Researcher: A surface that mixes acidic and basic side chains with a few nonpolar spots is an awkward thing to bind, since a group that suits one residue may repel its neighbour. That is the problem at this site on MopA, a bacterial molybdenum-pterin-binding protein.

The target sequence is: MDIKFELRYKIWLDRNGKAFGDGPLELLKNIEKNGSLSKAAKEMNMSYSQAWNLLNTIEKRLGIKLVVSKAGGENGGGSEVTDEAKALMKKYEEFREKVDNSLCSIFNEIFN

The starting nanobody is: QVQLVESGGGLVQAGGSLRLSCAASGFSITFANKAWYRQAPGKEREWVAAIRGFSGTTKYADSVKGRFTISRDNAKNTVYLQMNSLKPEDTAVYYCYVNRNQEYWGQGTQVTVSA

Folding the sequences together gives this model.
């Protein structure tokens, strides 16, 4: 039988519920890029409220702050990604890269 | 709204080069799996090249391997197809494809390679 499949999967890190994953990673990278939770949320097609609730939930589950307010900055307020968040993001990116390589290798061995 | 917009197509002589661009708006494609497909008149749409979002691993159809290069610029939310050593049989409409929880297709850009 010559059926062609494409590999797709979902993965996240759990700590009393979903504590980190592709969505949180992307949001944090957009905050780092834009200096603004509001603009980062817009780029992900999320309301400000949705993005704020996501961050608040995962911060509670992780027990660390991921984003802090940058009050009194050059254009008033803003958002800054913490050093703890940057470290987690880097580890998660490395994890996901290795997982993707490994899963693709396994998939090709079995189905192609 | 989510959009994929291809550009960079045109008329080129055999042996020439073109660079296609696919700019995404309304969502980030950084971690999405991305691909280029093409469809010649009267033929089925065929896969050309792919790049995986997290690993950056690339794959190419045999017909274009060594001549085409897929790449990405995450800062510009854009995927590219560099096409070198073009042949008349590369003539087709080229489509950008992105998979992020669901499939997204661009409108296509025409590439015509004259002898």
């Amino acid at each position: 039988m010559d059926i062609k499949f494409e590999l797709r999967y979902k993965i996240w890190l759990d700590r009393n519920g979903k504590a980190f994953g592709d969505g949180p990673l992307e949001l944090l990278k957009n905050i780092e890029k834009n200096g603004s939770l509001s603009k980062a949320a817009k780029e992900m097609n999320m309301s400000y409220s949705q993005a704020w609730n996501l961050l608040n939930t995962i911060e509670k589950r992780l027990g660390i702050k991921l984003v802090v307010s940058k009050a009194g900055g050059e254009n008033g307020g803003g958002s800054e990604v913490t050093d703890e968040a940057k470290a987690l993001m880097k580890k998660y990116e490395e994890f996901r890269e290795k997982v993707d390589n490994s899963l693709c290798s396994i998939f090709n061995e079995i189905f192609n | 709204q989510v959009q994929l917009v291809e550009s960079g197509g045109g008329l080129v002589q055999a042996g020439g080069s073109l660079r296609l661009s696919c700019a995404a708006s309304g969502f980030s494609i950084t971690f999405a799996n991305k691909a280029w497909y093409r469809q010649a008149p009267g033929k089925e749409r065929e896969w050309v090249a792919a790049i995986r979002g997290f690993s950056g691993t690339t794959k190419y159809a045999d017909s274009v391997k060594g001549r085409f290069t897929i790449s990405r610029d995450n800062a510009k939310n854009t995927v590219y197809l560099q096409m070198n050593s073009l042949k008349p049989e590369d003539t087709a409409v080229y489509y950008c494809y992105v998979n992020r929880n669901q499939e997204y297709w661009g409108q296509g850009t025409q590439v015509t390679v004259s002898a």

Numbering runs sequentially along each chain, without an antibody scheme. How do the two meet?

Modeller: All the structures and binding effects here are predicted by computation, and none is measured. In the nanobody's CDR1 loop, Phe31 rests against target Leu25, Glu26 and Lys29. In CDR2, Phe54 lies on target Asp22, Leu25 and Arg96, while Arg52, Ser55 and Thr57 meet the helix bearing target Asp100, Asn101 and Cys104. In CDR3, Arg100 pairs with target Glu26, and Tyr97 and Glu103 engage target Arg8.

Researcher: Each step changes the parent, the best nanobody so far. What comes of serine in place of Glu103, in CDR3?

Modeller: It is level with the parent by the score, so Glu103 stays. The salt bridge to target Arg8 shrinks to a glancing contact, while binder Ser28 gains a backbone-to-backbone hydrogen bond with target Glu43. Either these offset each other or that bridge contributes little.

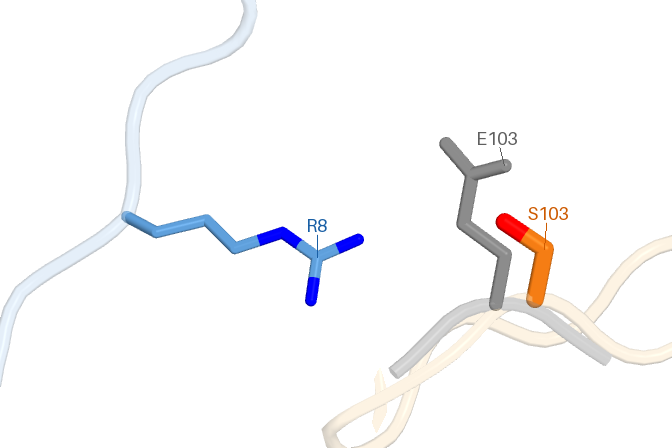
Serine in place of Glu103 beside target Arg8, with the old side chain gray, the new one orange and the target blue. The close-ups each come from a single predicted structure, whose polar contacts are dashed; the description keeps to bonds found in a majority of the models.

Researcher: And glycine in place of Arg52, in CDR2?

Modeller: That swap is inferior by the score. Arginine forms a salt bridge with target Asp100 and lies against it and Cys104. The variant cannot be placed reliably, but glycine has no side chain to do either job, which probably explains the loss.

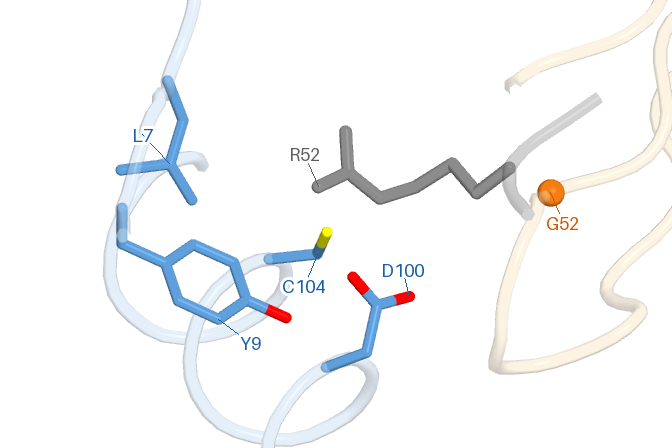
Glycine in place of Arg52, with target Leu7, Tyr9, Asp100 and Cys104.

Researcher: What about lysine in place of Arg52 together with arginine in place of Thr57, both in CDR2?

Modeller: By the score, the pair is inferior. It alters both the partner of target Asp100 and the threonine that hydrogen-bonds to target Asn101. No dependable arrangement emerges, and this step cannot separate the two swaps.

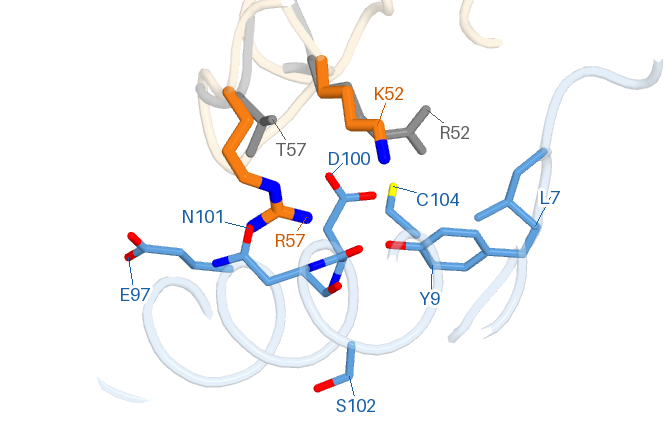
Lysine in place of Arg52 and arginine in place of Thr57, overlaid on the parent's pose near target Asp100, Asn101 and Cys104.

Researcher: How about proline in place of Gly53 in CDR2, with aspartate in place of Asn99 in CDR3?

Modeller: This design is superior by the score and becomes the parent. Asn99 only grazes target Arg8, whereas aspartate forms a salt bridge with it. Proline brushes target Asp100, where glycine has no lasting contact, and may stiffen the loop. Binder Asn33 now leans on target Arg8, and binder Arg52 hydrogen-bonds to the backbone of target Leu7, although it nears the like charge of Arg8. Binder Phe31 leaves target Lys29. Neither swap can claim the gain alone.

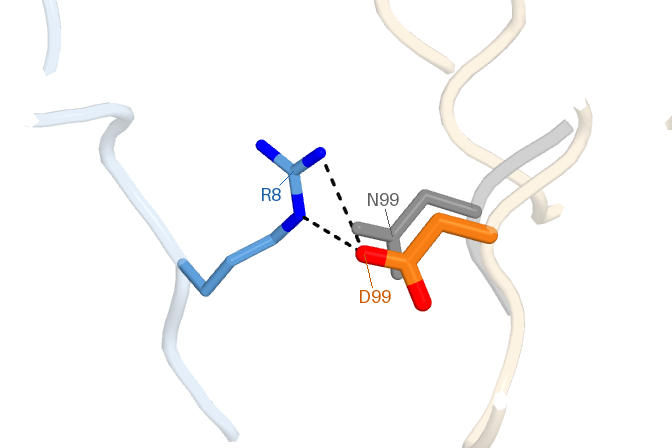
Aspartate in place of Asn99, with target Arg8.

Researcher: What happens with leucine in place of both Phe31 in CDR1 and Phe54 in CDR2?

Modeller: The result is far inferior by the score, and its position on the target is uncertain. Both parent rings touch target Leu25, and between them they cover target Asp22, Glu26 and Arg96. Leucine is also nonpolar, so ring size or flatness probably matters in at least one spot.

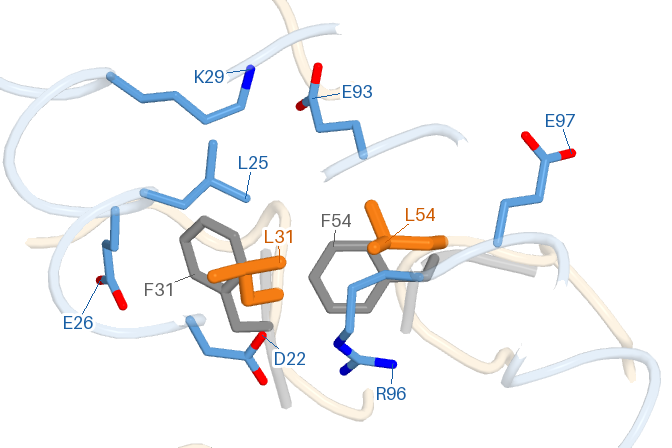
Leucine in place of Phe31 and Phe54, with target Asp22, Leu25, Glu26 and Arg96.

Researcher: And arginine in place of Thr57 by itself?

Modeller: It is superior by the score and is carried forward. In this parent, threonine hardly reaches target Asn101. The longer arginine hydrogen-bonds to that residue's backbone and side chain and to target Ser105, and rests on Cys104. Its reach and several donor groups seem to suit this polar helix. Elsewhere, binder Lys59 gains a salt bridge with target Glu6, and the backbone of binder Ser28 bonds to target Glu26. Arg52 loses its packing against target Asp100 but keeps the salt bridge.

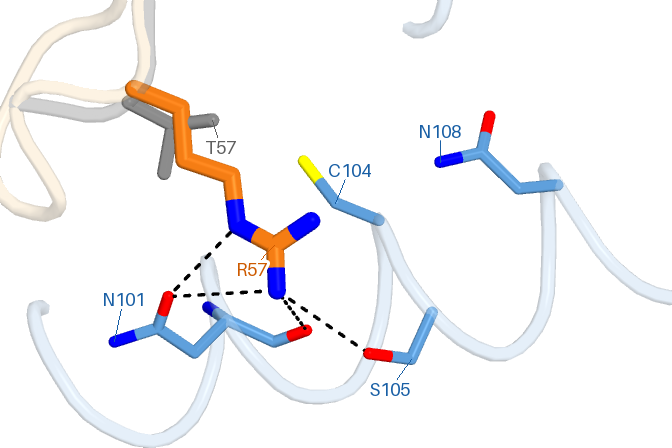
Arginine in place of Thr57, with target Asn101, Cys104, Ser105 and Asn108.

Researcher: What does lysine in place of Gly26 do, in CDR1?

Modeller: The score is about the same, and the parent stands. Glycine skims target Glu43, Met44 and Asn45, and lysine adds only a faint contact with target Lys42. The new charge finds no firm partner.

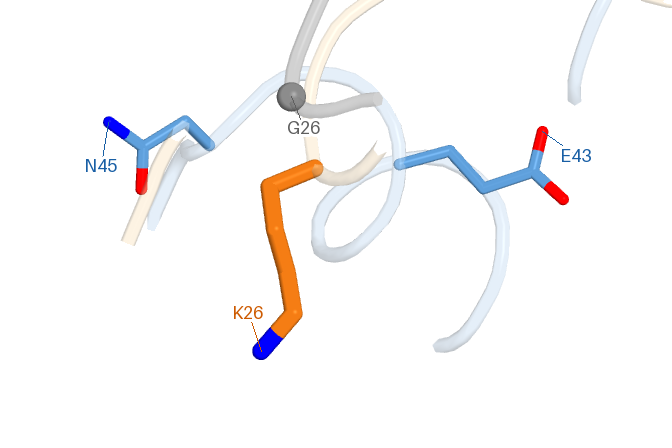
Lysine in place of Gly26, with target Glu43 and Asn45.

Researcher: And leucine in place of Ser28, in the same loop?

Modeller: Leucine is superior by the score and joins the parent. It keeps serine's backbone hydrogen bond and packing with target Glu26, and extends onto Lys29 and Asn30. These target residues are polar, but their carbon stems offer a surface that leucine plausibly covers better.

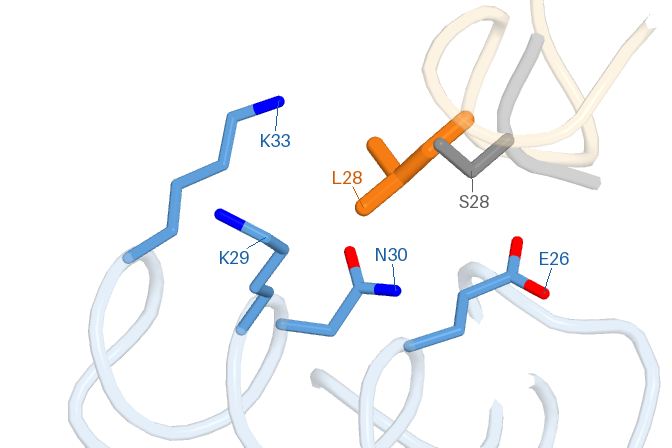
Leucine in place of Ser28, with target Glu26, Lys29, Asn30 and Lys33.

Researcher: How does lysine in place of Arg52 fare alone?

Modeller: It is far inferior by the score. Lysine retains the bond to the target's Leu7 backbone and the contact with Cys104, and still sits near target Arg8. But the salt bridge to target Asp100 disappears, as does that between binder Lys59 and target Glu6. Positive charge seems insufficient, perhaps because arginine's broad tip can serve two partners at once.

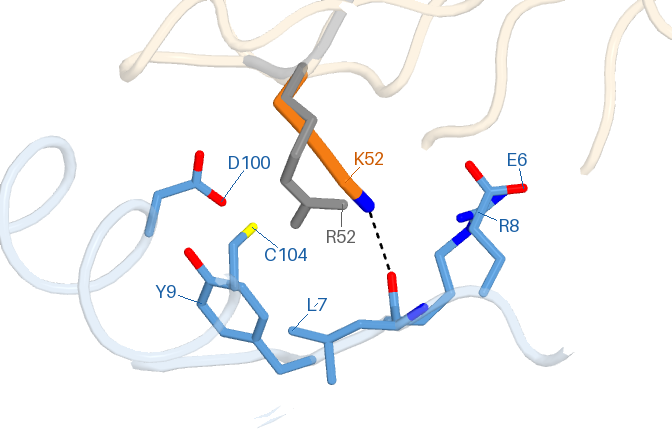
Lysine in place of Arg52, with target Glu6, Leu7, Arg8, Asp100 and Cys104.

Researcher: What of aspartate in place of Asn33 in CDR1, plus glutamate in place of Arg52?

Modeller: By the score this is far inferior, with no trustworthy model of the complex. Both parent residues lie by target Arg8, which might seem to invite acids. Yet glutamate replaces the partner of target Asp100 with a like charge. That is a likely cause, though the aspartate's share is unknown.

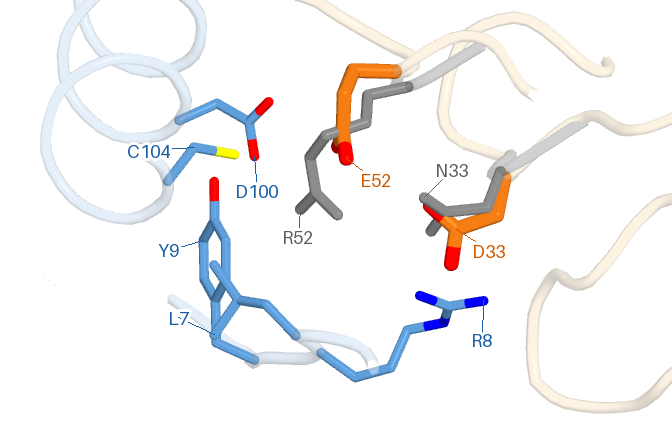
Aspartate in place of Asn33 and glutamate in place of Arg52, overlaid on the parent's pose near target Arg8 and Asp100.

Researcher: And serine in place of Arg100, in CDR3?

Modeller: Serine is inferior by the score. The arginine's salt bridge with target Glu26 goes, and the short, neutral replacement makes no lasting contact to compensate.

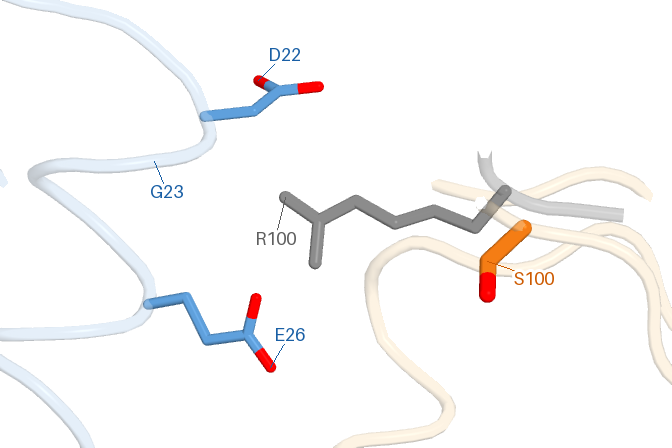
Serine in place of Arg100, with target Asp22, Gly23 and Glu26.

Researcher: What follows from leucine in place of Phe27, in CDR1?

Modeller: The two are comparable by the score, so phenylalanine remains. Either residue merely grazes target Glu26 and Glu43, suggesting that this ring adds little to the interface.

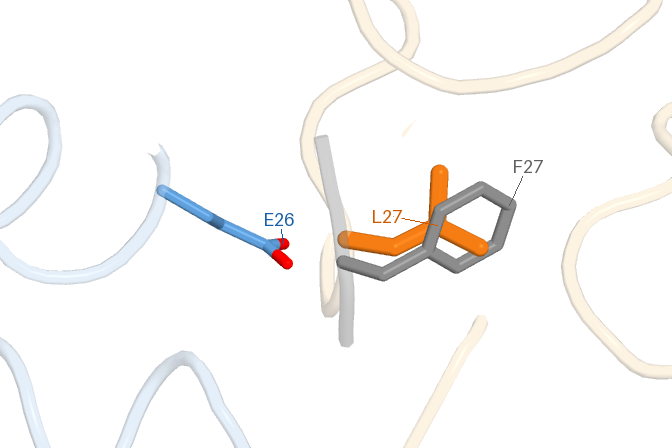
Leucine in place of Phe27, with target Glu26.

Researcher: And phenylalanine in place of Leu28?

Modeller: It roughly ties by the score, and leucine stays. The ring covers target Glu26, Lys29 and Asn30 and also reaches Lys33, but the backbone hydrogen bond to Glu26 is lost. The extra coverage may just balance that loss.

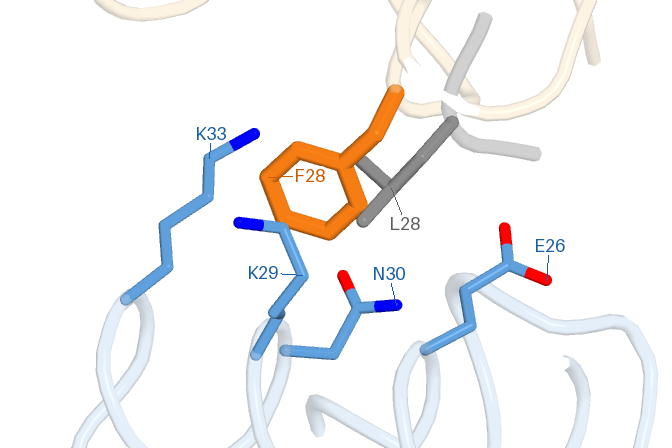
Phenylalanine in place of Leu28, with target Glu26, Lys29, Asn30 and Lys33.

Researcher: How about histidine in place of Phe27, with tyrosine in place of Arg57?

Modeller: Together they are inferior by the score. Histidine settles against target Glu43 and hydrogen-bonds to its backbone. Tyrosine stays on target Cys104 but trades the bonds to Asn101 and Ser105 for one to Asn108. Binder Leu28 also loses its hold on target Glu26, and binder Phe31 loses a contact that this parent makes with target Asp22. The losses apparently outweigh the gains, though neither swap is isolated.

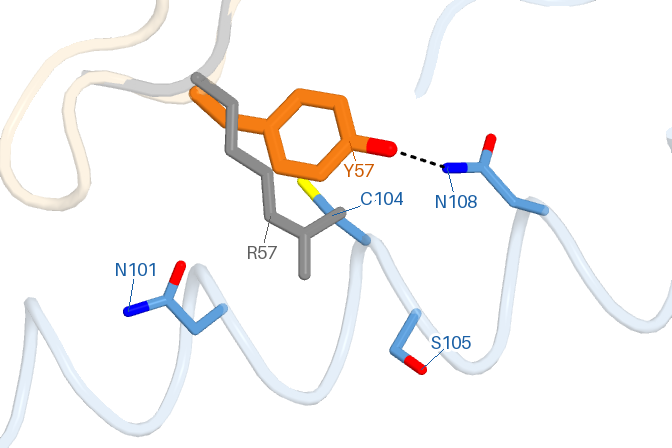
Tyrosine in place of Arg57, with target Asn101, Cys104, Ser105 and Asn108.

Researcher: What about arginine in place of Phe31, with isoleucine in place of Pro53?

Modeller: That combination is far inferior by the score and cannot be positioned with confidence. The parent's ring covers target Asp22, Leu25 and Glu26, while its proline only brushes target Asp100. Losing the ring may be costly, but a changed CDR2 shape could also contribute.

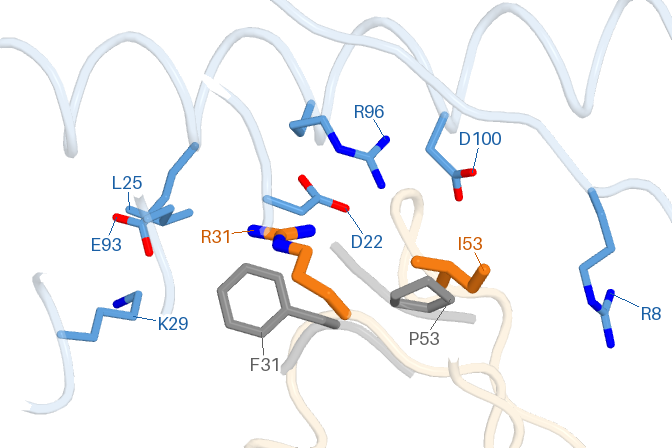
Arginine in place of Phe31 and isoleucine in place of Pro53, overlaid on the parent's pose near target Asp22, Leu25 and Asp100.

Researcher: And glycine in place of Arg100?

Modeller: It comes out inferior by the score. Like serine, glycine gives up the salt bridge to target Glu26 and holds on to nothing else, which supports the inference that this charge pair is useful.

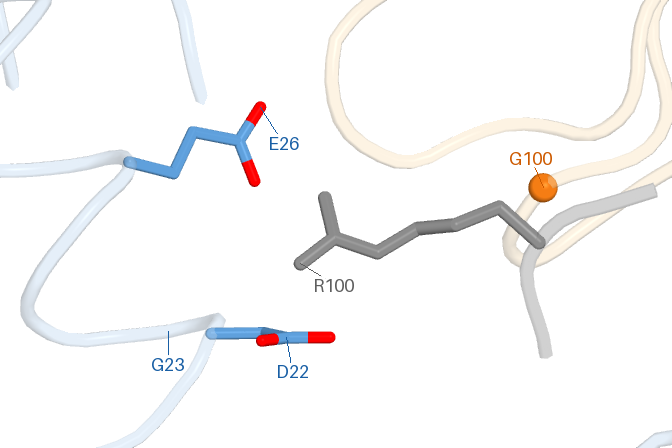
Glycine in place of Arg100, with target Asp22, Gly23 and Glu26.

Researcher: What does isoleucine in place of Leu28 give?

Modeller: A design that is inferior by the score. Of leucine's contacts with target Glu26, Lys29 and Asn30, only the last survives, and binder Phe31 comes off target Asp22. Since the larger phenylalanine is tolerated, branching next to the backbone is a likelier problem than bulk.

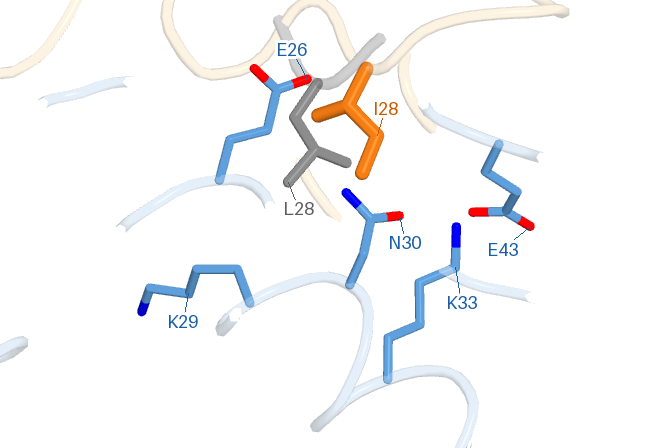
Isoleucine in place of Leu28, with target Glu26, Lys29 and Asn30.

Researcher: And glutamate in place of Arg57?

Modeller: By the score, glutamate is inferior. It touches target Cys104 and hydrogen-bonds to Asn108, while binder Ser55 gains contact with target Asn101. As with tyrosine, arginine's bonds to target Asn101 and Ser105 vanish, and the new contacts appear to be a poor exchange.

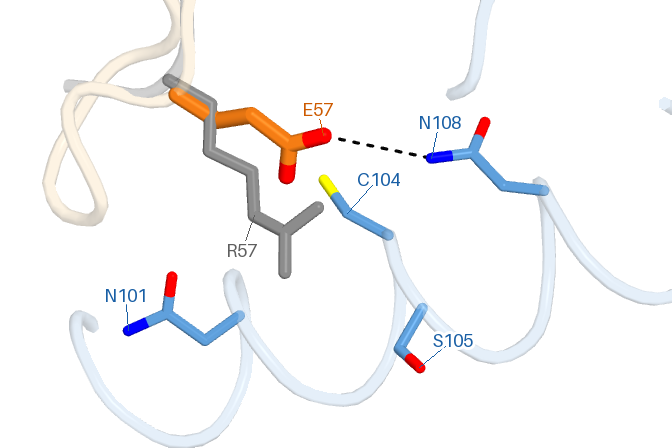
Glutamate in place of Arg57, with target Asn101, Cys104, Ser105 and Asn108.

Researcher: Which design is best overall?

Modeller: The one with leucine in place of Ser28, proline in place of Gly53, arginine in place of Thr57 and aspartate in place of Asn99. It is far superior to the start by the score, and its interface is predicted with confidence.

Its sequence is: QVQLVESGGGLVQAGGSLRLSCAASGFLITFANKAWYRQAPGKEREWVAAIRPFSGRTKYADSVKGRFTISRDNAKNTVYLQMNSLKPEDTAVYYCYVDRNQEYWGQGTQVTVSA

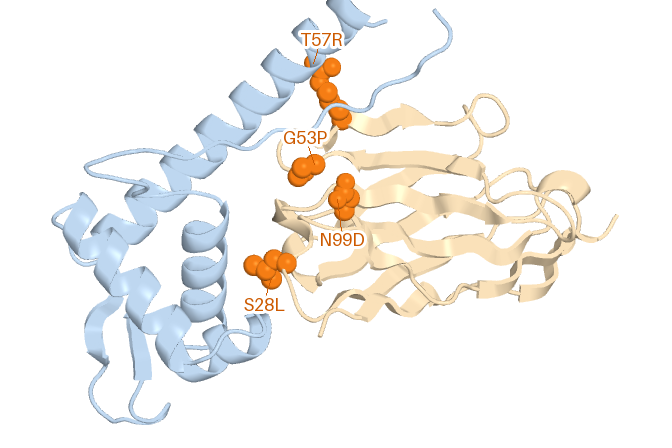
The whole final complex, with the target pale blue, the binder pale orange and the side chains that differ from the start as orange spheres.

Researcher: So what does this target want from a binder?

Modeller: The predictions favor arginine at three binder positions: at 52 to link target Asp100 and the Leu7 backbone, at 57 to hydrogen-bond with target Asn101 and Ser105, and at 100 to pair with target Glu26. They favor leucine at 28, or about equally phenylalanine, lying along target Glu26, Lys29 and Asn30. On the evidence of paired swaps only, they also favor aromatic rings at 31 and 54 around target Leu25, and proline at 53 together with aspartate at 99, the latter facing target Arg8.

Binder positions 26, 27 and 103 appear indifferent to the single swaps tried. The predictions argue against lysine or glycine at 52, glutamate at 57, small neutral residues at 100 and isoleucine at 28. Even a swap that preserves charge or size can lower predicted binding here, so shape and reach deserve as much attention as chemical class.